Scientist: The target is the PE domain of the uncharacterized Mycobacterium tuberculosis protein PE_PGRS24: MSFVIAAPETLVRAASDLANIGSTLGAANAAALGPTTELLAAGADEVSAAIASLFAAHGQAYQAVSAQMSAFHAQFVQTFTAGAGAYASAEAA

The starting minibinder is: SSPKEKLIAALEKSIEKAEKLIEGLEKAIEIAEDKEEARSILKSILANEKNIKAKLEEVKEVVEAFN

Co-folded model of the target and the binder:
């Protein structure tokens, strides 16, 4: 029996996808160092710096998403647990 | 603003930054046209960033459904 129209499984899956994003973004940032260094050698210093800056900006924005998702998930769990408790109390009456 | 609204705003900002990074990677690939190994690696990174953007958009849709 489901307590939520939008299944908790869907939110758990979204949180898992976000966790994977952190890992894959970090790996991509590290992988970019070699290729962008080759572009520096071709006299494209500004491109390498721009890519590093863009990765940093996305990394920061992702960290904000991760933090807000944790807060949202915690609030959702509290609301769901409180609702389940109220329901159980009503049943016991 | 609510935790849901804050999360949606953060997701939108992250999607925007992903779009900017995608654009930057596309430009870098154009510059690296005669450097096959570097270009190949940058294309793989570009594909990964596009996938990240798509997943962020999916997460935003899920969160929006929790009205």
């Amino acid at each position: 029996m489901s307590f939520v129209i939008a299944a908790p499984e869907t939110l758990v899956r979204a949180a898992s996808d976000l966790a994977n994003i952190g890992s894959t973004l970090g790996a991509a940032n590290a992988a970019a160092l070699g290729p962008t260094t080759e572009l520096l050698a071709a006299g494209a210093d500004e491109v390498s710096a721009a890519i590093a800056s863009l990765f940093a900006a996305h990394g920061q924005a992702y960290q904000a998403v991760s933090a807000q998702m944790s807060a949202f998930h915690a609030q959702f769990v509290q609301t769901f647990t409180a609702g389940a408790g109220a329901y159980a109390s009503a049943e016991a009456a | 603003s609510s935790p849901k609204e804050k999360l949606i705003a953060a997701l939108e900002k992250s999607i925007e930054k992903a779009e900017k990074l995608i654009e930057g990677l596309e430009k870098a690939i154009e510059i690296a046209e005669d450097k096959e190994e570097a270009r190949s690696i940058l294309k793989s990174i570009l594909a990964n960033e596009k996938n990240i953007k798509a997943k962020l958009e999916e997460v935003k849709e899920v969160v929006e459904a929790f009205n």

Colleague: Every structure and every effect on binding here is computed, not measured.

Scientist: What is the verdict on F66→E in the binder?

Colleague: Detrimental, by prediction. F66, in helix 2, nestles against target A6, L11, F72 and F76, and glutamate keeps only F72. A charge probably suits this hydrophobic patch poorly, so F66 stays.

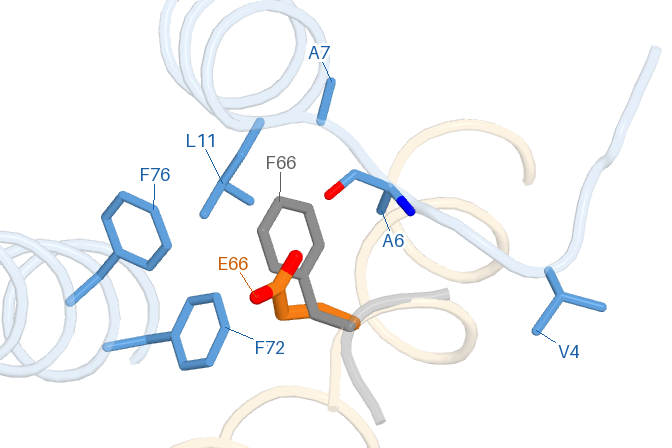
F66→E, with the old side chain gray, the new one orange, and target residues including L11, F72 and F76 blue. Throughout, dashed lines are the polar contacts of just the one model drawn; the text follows the consensus of the predictions, so the two can differ.

Scientist: Does the binder attach better after I52→Y?

Colleague: No, it is predicted to attach far less well. This helix 2 isoleucine touches target I21, T24 and L25. Tyrosine leaves T24 and reaches target L18, H58 and Y62, while binder S14 loses its hydrogen bonds to H58. The ring may crowd that area.

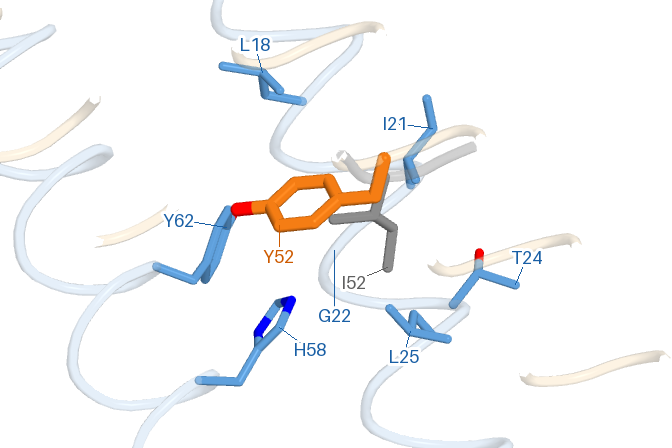
I52→Y among target L18, I21, T24, L25, H58 and Y62.

Scientist: Does the N48→L mutant gain or lose affinity?

Colleague: Neither; predicted affinity is conserved. Helix 2 trades a hydrogen bond to the backbone of target T24 for packing against that residue, apparently an even exchange. N48 stays.

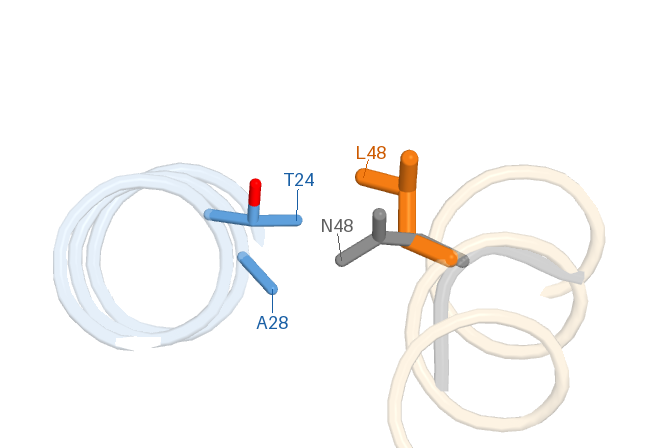
N48→L beside target T24 and A28.

Scientist: And the verdict on E49→Q?

Colleague: Computed to be detrimental. E49, in helix 2, hydrogen-bonds to target H58, whereas glutamine only grazes it and its surroundings. The carboxylate may be the better partner for histidine.

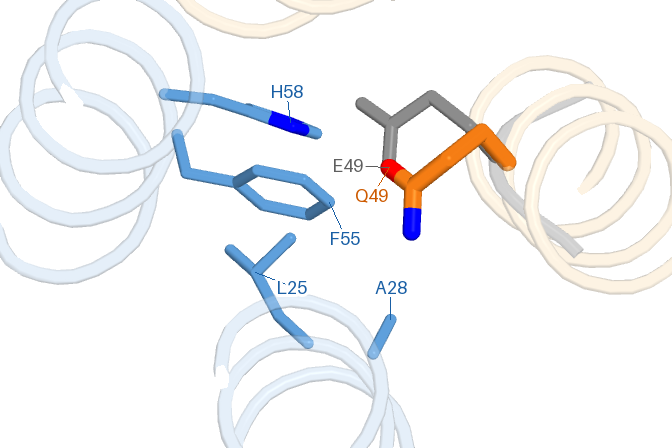
E49→Q near target L25, A28, F55 and H58.

Scientist: Does combining S14→L, K17→W, K35→R and A38→L improve attachment?

Colleague: No, modelled attachment weakens. In helix 1, L14 adds packing on target Y62 and V65 but forfeits the hydrogen bonds to H58, and W17 reaches target L54. The loop's R35 forms a salt bridge with target E38, and L38 in helix 2 adds target L39. No single mutation can be blamed, and the starting design remains the current lead.

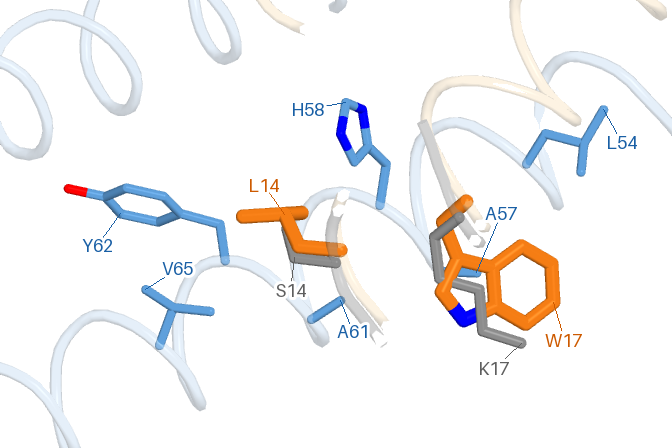
S14→L and K17→W with target L54, H58, Y62 and V65.

Scientist: Does K35→M gain or lose affinity?

Colleague: It gains predicted affinity and becomes the current lead. The loop lysine rests against target E38, while methionine covers both E38 and L39. A flexible nonpolar chain plausibly suits that leucine better.

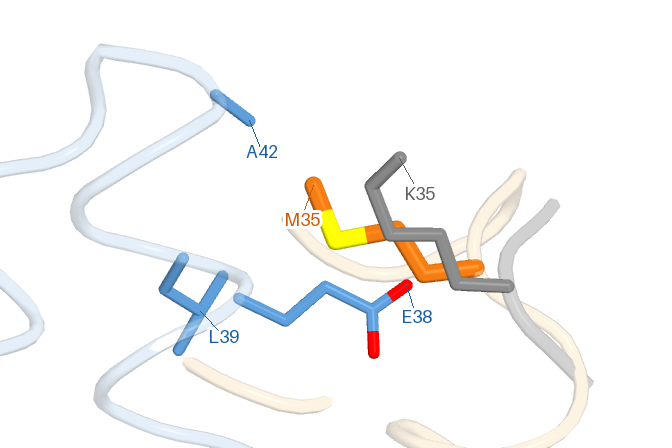
K35→M beside target E38, L39 and A42.

Scientist: What is the verdict on K13→L?

Colleague: Neutral in the prediction, so K13 stays. This helix 1 lysine skims target A61, and leucine sits against it more firmly without evident benefit.

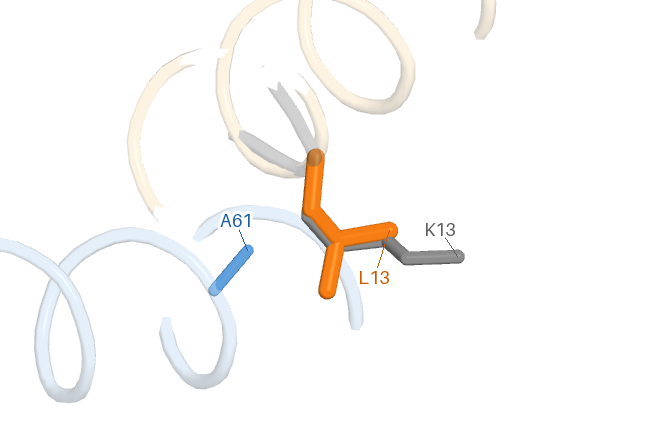
K13→L beside target A61.

Scientist: Does the binder hold on better with G24→E, I41→L, N48→H and I52→L together?

Colleague: No, its predicted hold is far weaker. Beforehand, G24 in helix 1 brushes target I51 and L54, and the three helix 2 residues meet target P35, T24 and I21. The mutant cannot be placed reliably on the target, so contacts cannot identify the cause.

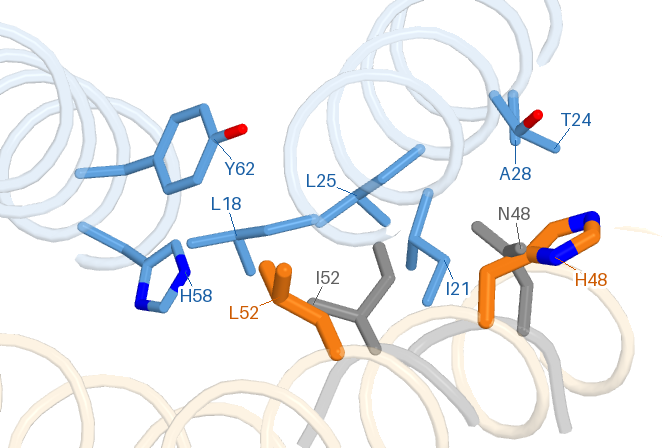
I52→L and N48→H with target I21, T24, L25 and A28.

Scientist: Does I31→A raise or lower affinity?

Colleague: It raises computed affinity and joins the current lead. Both side chains touch target V47 from late in helix 1. Alanine generally favors helices, but the contacts don't explain the gain.

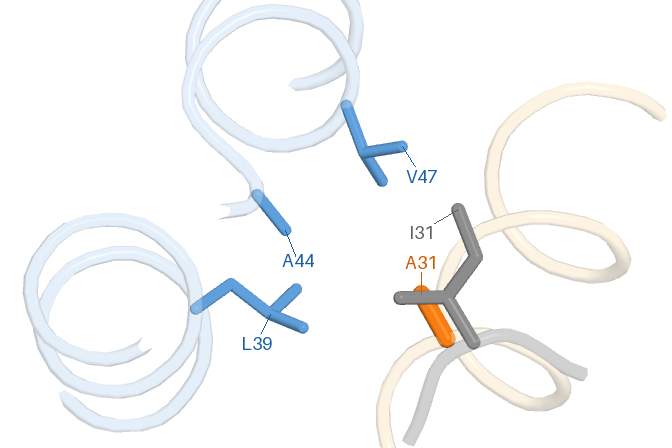
I31→A near target L39, A44 and V47.

Scientist: Your verdict on S14→F, K17→S, K20→E and V59→I together?

Colleague: Predicted to be beneficial, and all four carry forward. In helix 1, F14 gives up serine's hydrogen bonds but spreads across target I21, L25, H58, A61, Y62 and V65. Binder S17 now hydrogen-bonds to target H58, perhaps compensating. E20, like the lysine, only grazes target L54, and I59 in helix 2 keeps target A14. The credit belongs to the set.

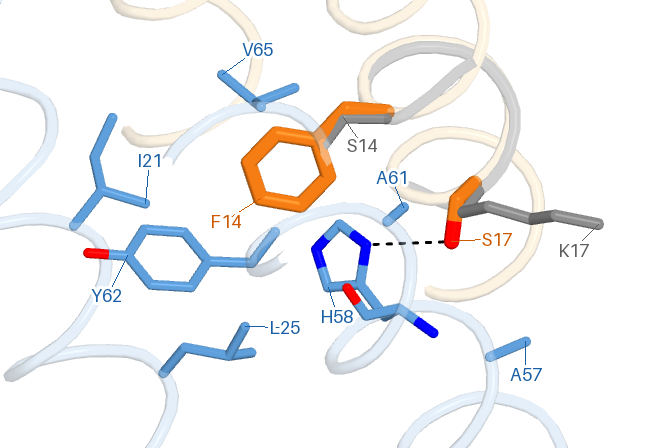
S14→F and K17→S with target I21, H58, A61, Y62 and V65.

Scientist: Does the binder attach better with A38→L alone?

Colleague: No, it is expected to attach far less well. Alanine touches target P35. Leucine also reaches target E38 and L39, and binder M35 loses both, so the extra bulk seems to displace the methionine. A38 stays.

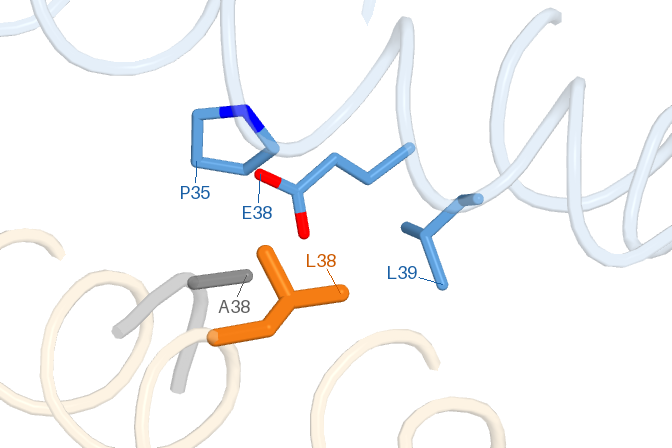
A38→L beside target P35, E38 and L39.

Scientist: Does the reversal E20→K gain or lose affinity?

Colleague: Neither, as modelled, so E20 stays. Either residue makes only glancing contact with target L54, suggesting that this charge contributes little to the four-mutation gain.

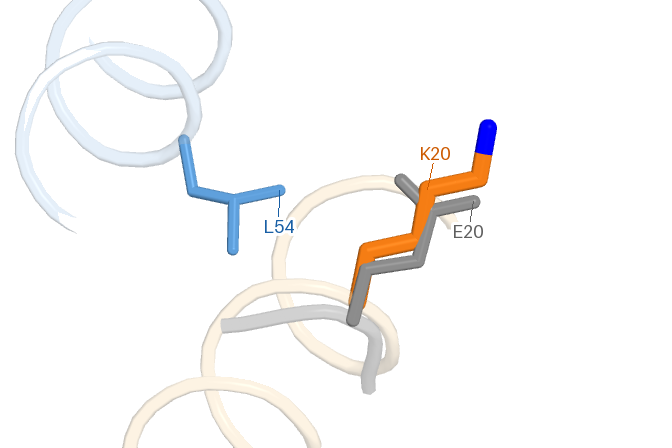
E20→K near target L54.

Scientist: What is the verdict on I52→D?

Colleague: Slightly beneficial by prediction, making this the current lead. Aspartate keeps isoleucine's contacts with target I21 and T24, and binder F66 picks up target A7. That doesn't clearly explain the gain, though the contrast with tyrosine suggests size matters more here than hydrophobicity.

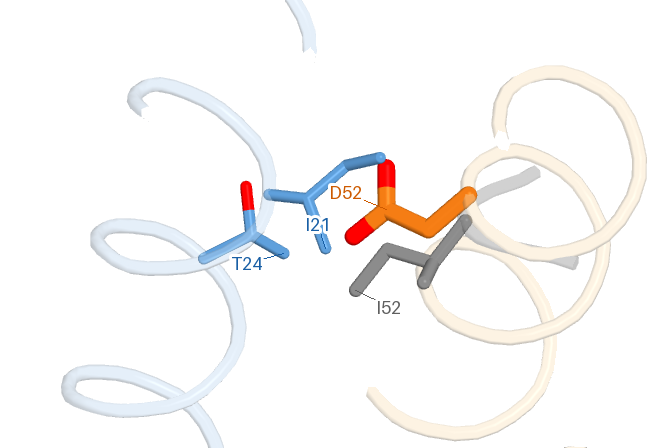
I52→D beside target I21 and T24.

Scientist: Is attachment better with F14→M, S17→T, K43→E and E61→A?

Colleague: No, it is predicted to be about as before, and none is kept. M14 retains the ring's target contacts except I21, and T17 preserves the hydrogen bond to target H58. Binder positions 43 and 61, in helix 2, make no lasting contact before or after.

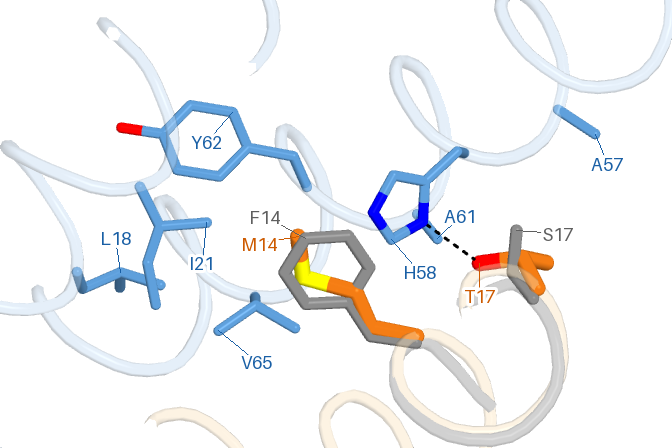
F14→M and S17→T with target I21, A57, H58, Y62 and V65.

Scientist: Does the M35→Y mutant gain or lose affinity?

Colleague: Neither; computed affinity holds, and M35 stays. Tyrosine leaves target E38 and L39 for A42. Binder E49 loses its hydrogen bond to target H58 while binder K55 gains a salt bridge with target D17, so the changes may cancel.

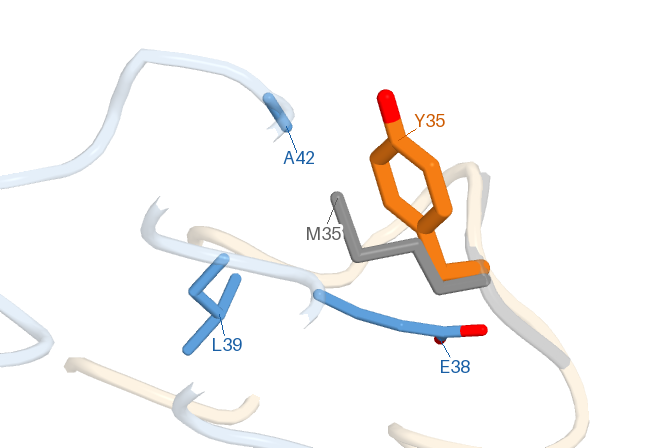
M35→Y near target E38, L39 and A42.

Scientist: Which design is best overall?

Colleague: The one carrying S14→F, K17→S, K20→E, I31→A, K35→M, I52→D and V59→I. It is predicted to bind far better than the start, with a confidently modelled interface: SSPKEKLIAALEKFIESAEELIEGLEKAIEAAEDMEEARSILKSILANEKNDKAKLEEIKEVVEAFN

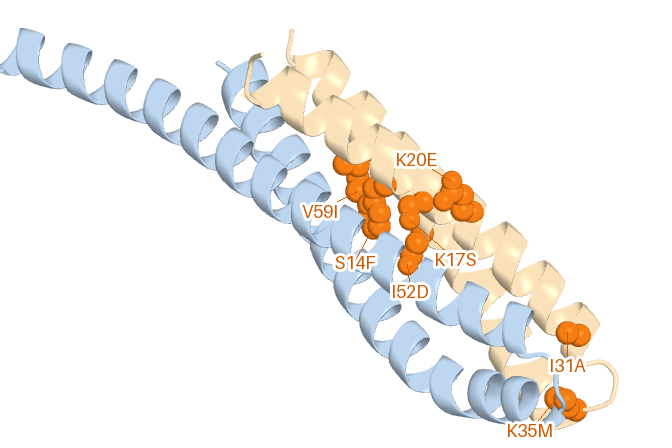
The final complex, with the target pale blue, the binder pale orange and side chains that differ from the start as orange spheres.

Scientist: What does this target want from a binder?

Colleague: The predictions favor two helices laying mostly nonpolar side chains along the target's helices. They favor phenylalanine at binder position 66, against target F72 and F76, and methionine at 35, by target E38 and L39, although tyrosine does about as well. Target H58 seems to want hydrogen-bond partners: glutamate at binder 49, and serine or threonine at 17 alongside phenylalanine or methionine at 14.

They also favor alanine at binder 31 and 38 and a compact residue at 52, while the swaps at 13, 20 and 48 matter little on their own. They argue against glutamate at 66, glutamine at 49 and especially added bulk at 38 or 52.